Side-chain substitutions in a minibinder designed against a STAS/SEC14 domain-containing protein

The target was a STAS/SEC14 domain-containing protein from Burkholderiales.

Target sequence: MSLSNETLFKPHGYFSVRVEGQILLTEVTGPWNLELVEYWATQTRELAQNFRKDHPYVAVTVIRGSMLCPPDALERVAQGVAYARQNLACVGHCIVVAPDVDGREIVRNAYQRIGLGLFFADLEQALHWASQCLSKFRSDGDQTSDRVCKEVCGSEAAD

Starting binder sequence: PSKSAAEAELRRLMRKFLREYRRSRGDPDERYNRLEYIEFVIYLYRENGFDVRDLFEIIARNL

Predicted complex (target, then binder):
Amino acid sequence: MSLSNETLFKPHGYFSVRVEGQILLTEVTGPWNLELVEYWATQTRELAQNFRKDHPYVAVTVIRGSMLCPPDALERVAQGVAYARQNLACVGHCIVVAPDVDGREIVRNAYQRIGLGLFFADLEQALHWASQCLSKFRSDGDQTSDRVCKEVCGSEAAD
Amino acid sequence: PSKSAAEAELRRLMRKFLREYRRSRGDPDERYNRLEYIEFVIYLYRENGFDVRDLFEIIARNL
Repeated sequence: MSLSNETLFKPHGYFSVRVEGQILLTEVTGPWNLELVEYWATQTRELAQNFRKDHPYVAVTVIRGSMLCPPDALERVAQGVAYARQNLACVGHCIVVAPDVDGREIVRNAYQRIGLGLFFADLEQALHWASQCLSKFRSDGDQTSDRVCKEVCGSEAAD
Repeated sequence: PSKSAAEAELRRLMRKFLREYRRSRGDPDERYNRLEYIEFVIYLYRENGFDVRDLFEIIARNL
């Protein structure tokens, strides 16, 4: 069957997306379907198109209710994540999901396969990670890196 | 979670969505959406290494 007719159904679930500094913040309440993901992908591309490699962004997705979606919706999310890394200036993407959200633990492997395996229990932790990601990316142009600095810091701490 | 806990949760979700599917009579959009979630439960069951024949038995008993 051709996928050209797959948008005959209403979007299910709810989302909003906005930019705050270098954070592209999505808030979604699941479960959702492919039709919702198509709207998300469109709005995300529009909002993120002005970031550049020298001024990149981190995506943070807050999920409420449920993480469940049909397999075609998950595949579409995977395409969107790959697109953002390849064609937009996205340098990281993490998930904020409380332990009581439906499906959290049973979907983890599926989300990990598409590059969304980093879960935080709360937004503050995710924003700290995102800040570290942005700082490390801007200041770390190669591998003259925190690793080398950490070994020296270990010796310096002994100093 | 433990493997047995994950399997039990997936079986619970399957029964839940089958029940919602039956109760969505007269709403084609909701019925289709519930079938899609059932497909995802089957996907996750296989992903976690469980025998999907157990889910098909649940489906057969519950339509």

All structures and binding effects described here were predicted by computation, not measured in experiments.

The first candidate carried Phe40Tyr, and its predicted effect was neutral, so the starting design was retained. Phe40, in the binder's second helix, lay against a nonpolar patch formed by target Leu68, Cys69, Pro70, Pro71, Leu74 and Val107. Tyrosine adds a hydroxyl to the same ring, but the candidate could not be placed reliably on the target, leaving its contacts unknown.

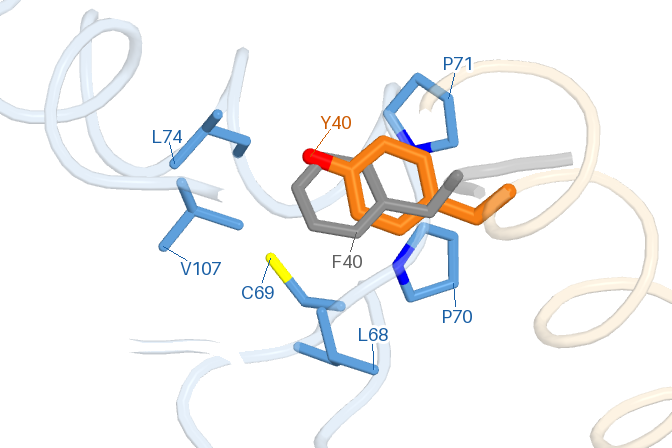
Phe40Tyr beside target Leu68 to Pro71, Leu74 and Val107, with the old side chain in gray, the new one in orange and target residues in blue. Throughout, dashed lines are the polar contacts of just the one model drawn; a bond that most other predictions lack is treated as absent in the text.

Glu9Met, in the first helix, had a negative predicted effect and was discarded. The glutamate had only grazed target Ile106. Methionine might seem a better partner for isoleucine, but no dependable binding arrangement emerged, and the slight original contact did not explain the loss.

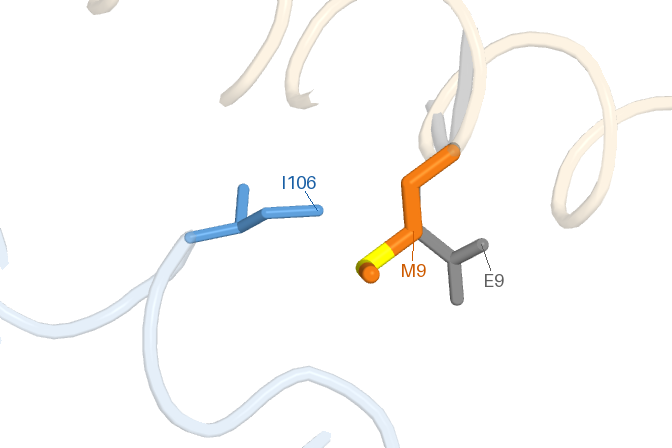
Glu9Met near target Ile106.

For Asp29Val together with Glu36Ile, the predicted effect was negative, and neither was kept. Binder Asp29 had rested against target Phe9, Lys10 and His12, hydrogen bonding to the Lys10 backbone and to His12. Binder Glu36 had touched target Pro70, close to the like charge of Asp72. Isoleucine would remove that repulsion, whereas valine could not make the aspartate's hydrogen bonds. The modelled placement was uncertain, and the two effects could not be separated.

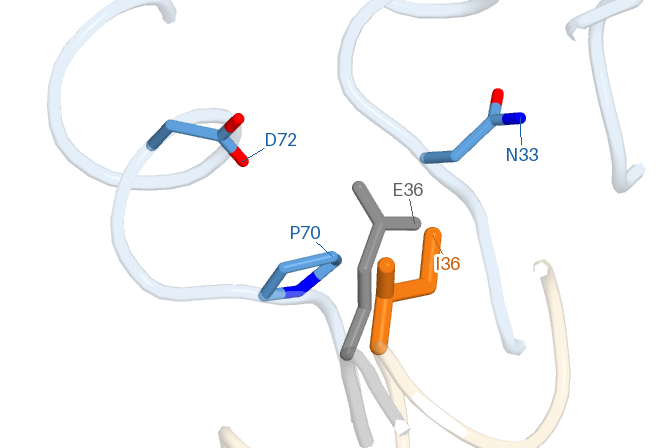
Glu36Ile with target Asn33, Pro70 and Asp72.

Pairing Leu10Met with Arg34Tyr gave a positive predicted effect, and this candidate became the best design so far. Met10 lay against target Ile106, as the leucine had. Arg34 had lacked a consistent partner, whereas Tyr34 reached target His12, whose ring suits an aromatic neighbor. Binder Lys16 also gained a salt bridge to target Asp102, while binder Asp29 lost both hydrogen bonds. Neither substitution could be credited individually.

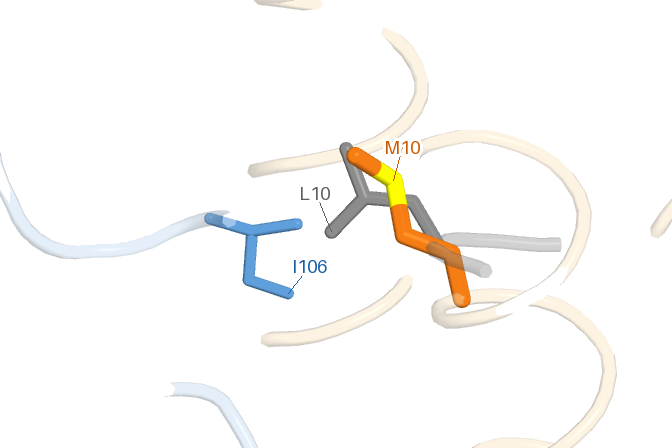
Leu10Met beside target Ile106.

The predicted effect of Arg12Gln was negative, and the arginine stayed. From the first helix, binder Arg12 had formed a salt bridge with target Asp102. Glutamine is polar but uncharged, so losing that attraction was a plausible cause, although the candidate's position was too uncertain to confirm it.

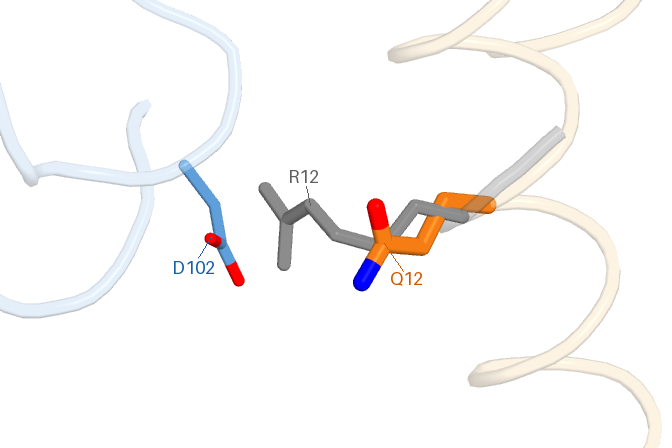
Arg12Gln near target Asp102.

Asn48Tyr produced a positive predicted effect and was carried forward. The asparagine, in the second helix, had made no lasting contact. The longer tyrosine lay against target Ile106 and hydrogen bonded to the backbone of target Glu105, suggesting that a nonpolar ring with a polar tip suited this site. Elsewhere, binder Tyr43 gained a hydrogen bond to target Arg113, and binder Asp29 lost contact with target Lys10.

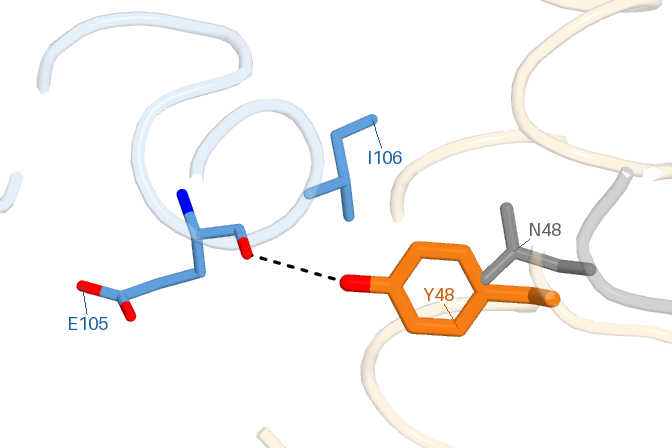
Asn48Tyr with target Glu105 and Ile106.

With Tyr37Met, the predicted effect was strongly negative, and the candidate was dropped. Binder Tyr37 had hydrogen bonded to target His12 and nestled among His12, Pro31, Trp32, Cys69 and Pro70. Methionine reached Leu68 but gave up His12 and Trp32, probably because a flexible chain could not fill the space as a flat ring did. Binder Asp29 recovered its hydrogen bonds, but others were lost, from binder Glu9 to the target Gly103 backbone, binder Glu30 to target His12, and binder Asn33 to target Asn33.

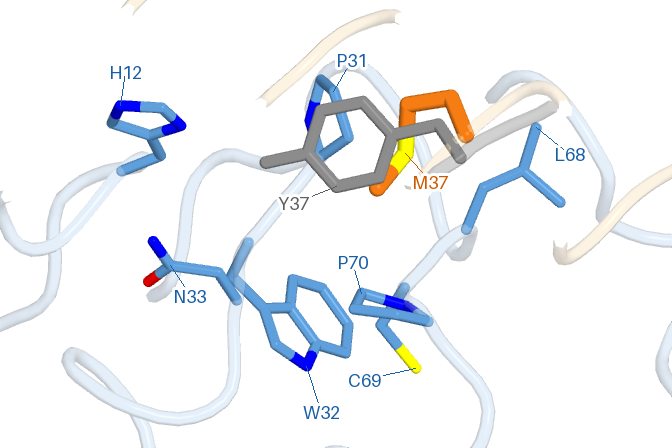
Tyr37Met among target His12, Pro31, Trp32, Asn33, Leu68, Cys69 and Pro70.

Ala8Arg was neutral in its predicted effect and was not adopted. Neither residue at this first-helix position engaged the target consistently, so the added charge apparently had no partner.

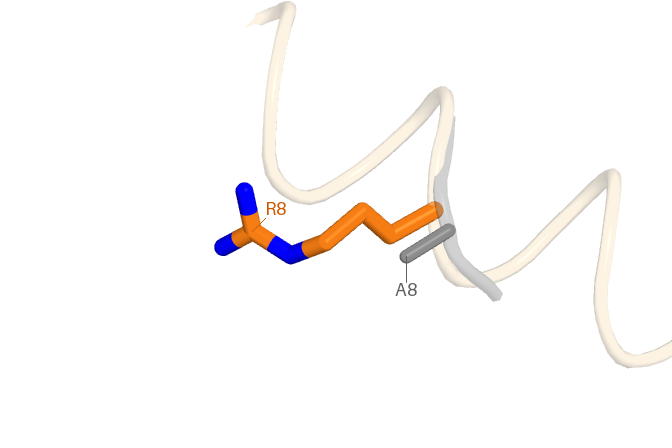
Ala8Arg, with no target residue near enough to be drawn.

For Phe40Thr, the predicted effect was positive, making this the best design so far. The phenylalanine had been touching target Leu68, Cys69, Pro71 and Leu74, whereas the much smaller threonine touched Leu68 and Pro70. Binder Phe17 gained contact with target Pro31, and binder Asp29 formed a salt bridge with target Lys10. Binder Tyr37, Glu39 and Tyr43 lost their links to target Cys69, Pro71 and Arg113, respectively. Removing bulk may have let the helices settle differently, since the local contacts alone did not explain the gain.

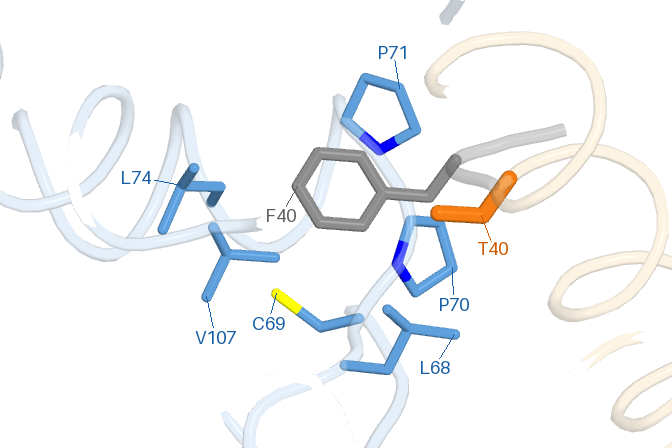
Phe40Thr beside target Leu68 to Pro71, Leu74 and Val107.

Tyr37Phe had no appreciable predicted effect, and the best design so far was unchanged. Phenylalanine lacked the hydrogen bond to target His12 but preserved the packing against His12, Pro31, Trp32 and Pro70. Together with the methionine result, this suggested that the ring mattered more than the hydroxyl.

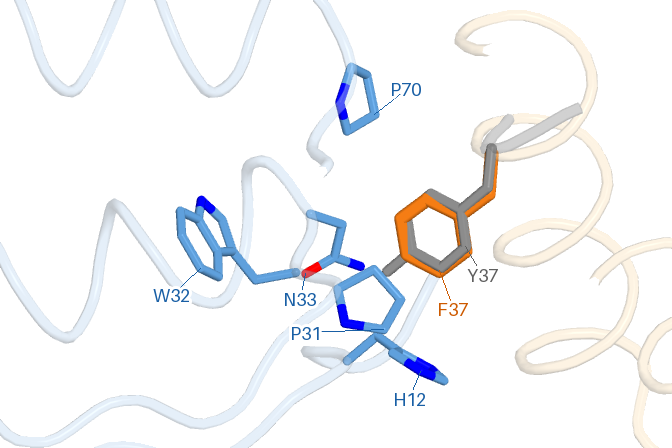
Tyr37Phe among target His12, Pro31, Trp32, Asn33 and Pro70.

Combining Tyr32Leu and Asn33Leu had a negative predicted effect, and both were set aside. Binder Leu32 still touched target Phe9 and binder Leu33 still touched target His12, but the hydrogen bond to target Asn33 disappeared. Binder Tyr37 exchanged His12 for target Leu68 and Cys69, and binder Phe17 lost target Pro31. This rearrangement may have been costly, but it could not be assigned to either leucine.

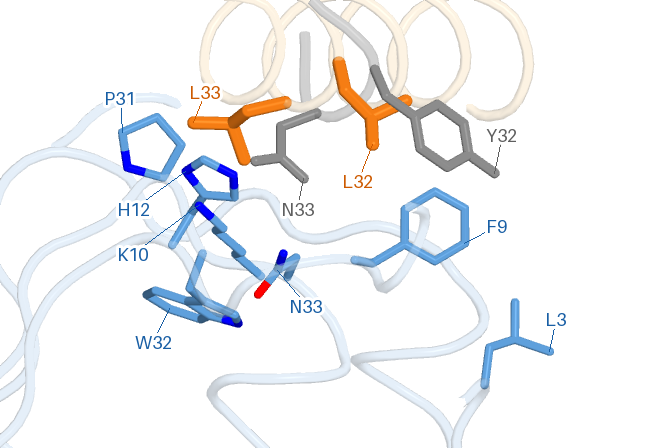
Tyr32Leu and Asn33Leu near target Phe9, Lys10, His12, Pro31, Trp32 and Asn33.

The predicted effect of Asn33Tyr was neutral, so it was not kept. The tyrosine maintained contact with target His12 and replaced the hydrogen bond to target Asn33 with one to the backbone of target Lys10, against which it also rested. One polar contact seemed to compensate for the other.

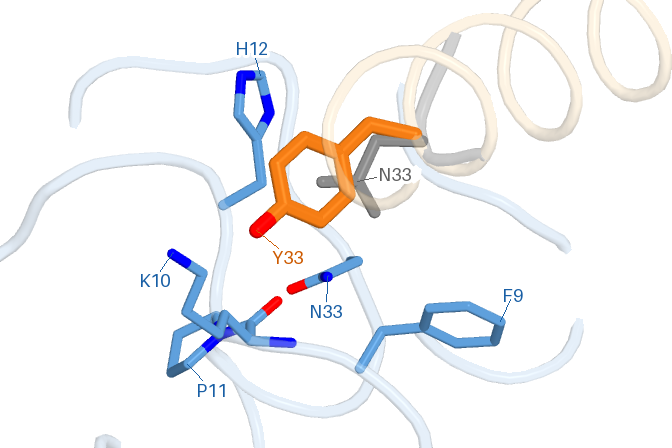
Asn33Tyr with target Phe9 to His12 and Asn33.

Phe17Glu with Thr40Ser had a large negative predicted effect and was rejected. Binder Phe17, in the first helix, had covered target Pro31 and Leu68, while binder Thr40 had touched Leu68 and Pro70. Glutamate would bring a charge to this nonpolar surface, and serine would remove a methyl group from it. Either could have contributed, and no trustworthy model of the complex was obtained.

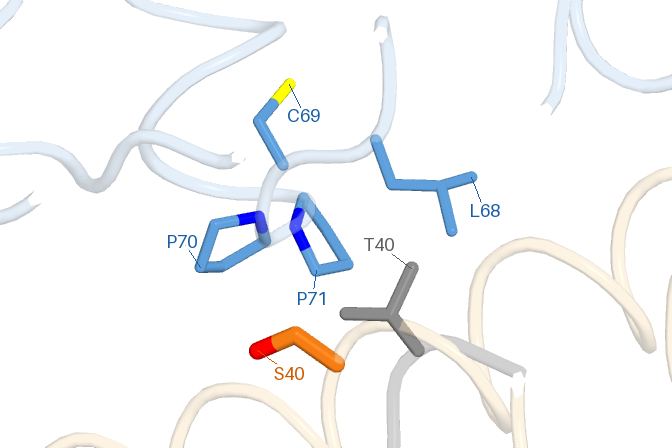
Thr40Ser beside target Leu68 to Pro71.

Tyr37Asp was strongly negative in its predicted effect, and the tyrosine was retained. Aspartate still hydrogen bonded to target His12 and touched Pro31, but no longer packed against His12, Trp32 or Pro70. The hydrogen bond apparently could not make up for a missing ring, and a charge was probably unwelcome among these largely nonpolar neighbors.

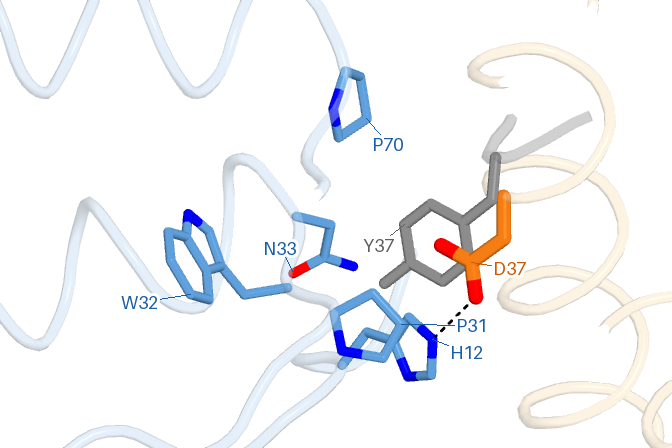
Tyr37Asp among target His12, Pro31, Trp32, Asn33 and Pro70.

When Asn33Ser was combined with Tyr37Phe, the predicted effect was positive, and the pair was carried forward. Binder Ser33 stayed against target His12 without the hydrogen bond to target Asn33. Binder Phe37 kept the ring contacts without the hydrogen bond to His12. Because Tyr37Phe alone had been neutral in the same design, the gain seemed to need the serine, either by itself or with the phenylalanine. Neither residue gained a contact that would account for it.

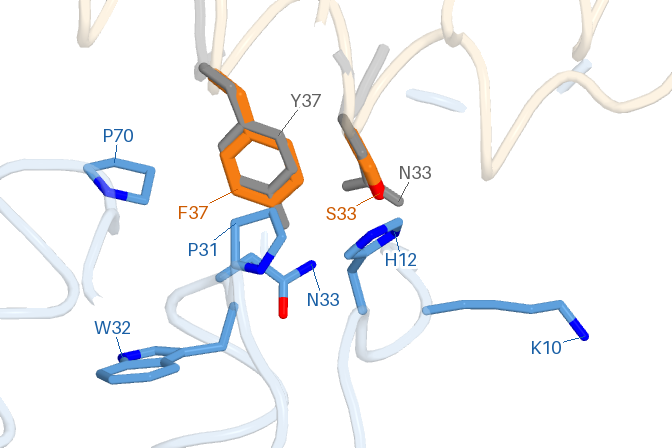
Asn33Ser and Tyr37Phe near target Lys10, His12, Pro31, Trp32, Asn33 and Pro70.

Asp29Ser together with Leu35Gly gave a strongly negative predicted effect, and the candidate was discarded. Binder Asp29 had rested on target Lys10, while binder Leu35 had no regular contact with the target. Glycine tends to destabilize helices and may have weakened the binder's own fold, but no reliable placement was available to support this.

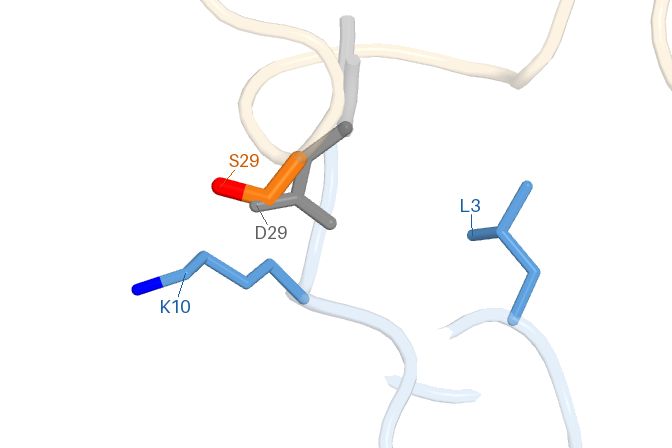
Asp29Ser, laid onto the earlier design's pose, with target Leu3 and Lys10.

On its own, Asp29Ser had a neutral predicted effect and was not adopted. The serine kept the contact with target Lys10, touched target Leu8 and hydrogen bonded to its backbone. Its tolerance here implicated Leu35Gly, alone or in combination, in the preceding loss.

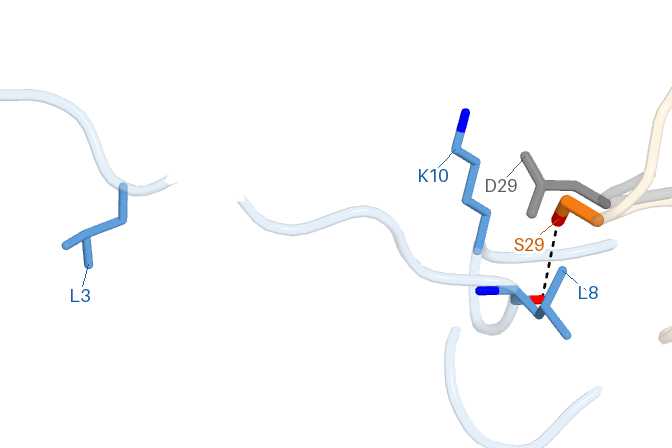
Asp29Ser with target Leu3, Leu8 and Lys10.

Pro1Met left predicted binding essentially unchanged, and the proline stayed. Both residues, in the binder's N-terminal loop, lay against target Glu105, so the longer side chain found no additional partner.

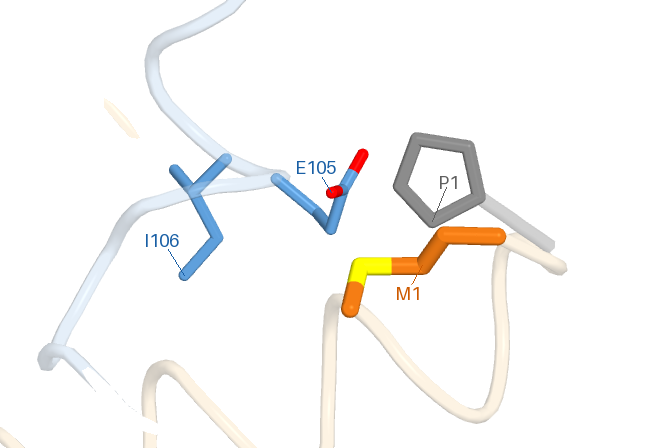
Pro1Met near target Glu105 and Ile106.

The best design overall carried Leu10Met, Asn33Ser, Arg34Tyr, Tyr37Phe, Phe40Thr and Asn48Tyr. Its predicted binding was far better than that of the starting design, and its interface was modelled with confidence.

Final binder sequence: PSKSAAEAEMRRLMRKFLREYRRSRGDPDERYSYLEFIETVIYLYREYGFDVRDLFEIIARNL

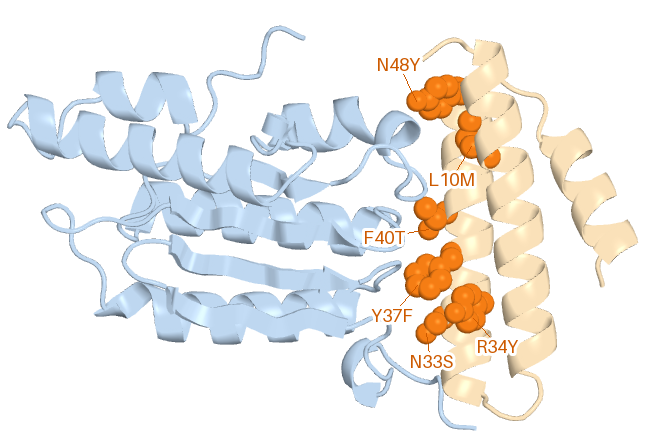
The whole final complex, with the target in pale blue, the binder in pale orange and the side chains that differ from the start as orange spheres.

Taken together, the predictions favored an aromatic ring at binder position 37, against target His12, Pro31, Trp32 and Pro70. Phenylalanine and tyrosine both served, whereas methionine and aspartate were strongly disfavored. At position 40, beside target Pro70, threonine was preferred to phenylalanine. Nearby, binder Phe17 covered target Pro31 and Leu68, and replacing it with glutamate while shortening position 40 to serine was very costly.

Around target Ile106, the predictions favored tyrosine at binder position 48, which combined packing with a hydrogen bond to the target backbone, alongside nonpolar Met10 and Leu44. They also favored keeping binder Glu9, which hydrogen bonded to the target Gly103 backbone in the final model, and a positive charge at position 12, which joined binder Lys16 in pairing with target Asp102. Beside target His12, the preferred design had a small Ser33 and an aromatic Tyr34, although each arrived with another substitution.

The models argued against methionine at binder position 9, glutamine at 12, leucines at both 32 and 33, valine at 29 with isoleucine at 36, and probably glycine within the helix at 35. The single substitutions tried at positions 1, 8 and 29 made little predicted difference.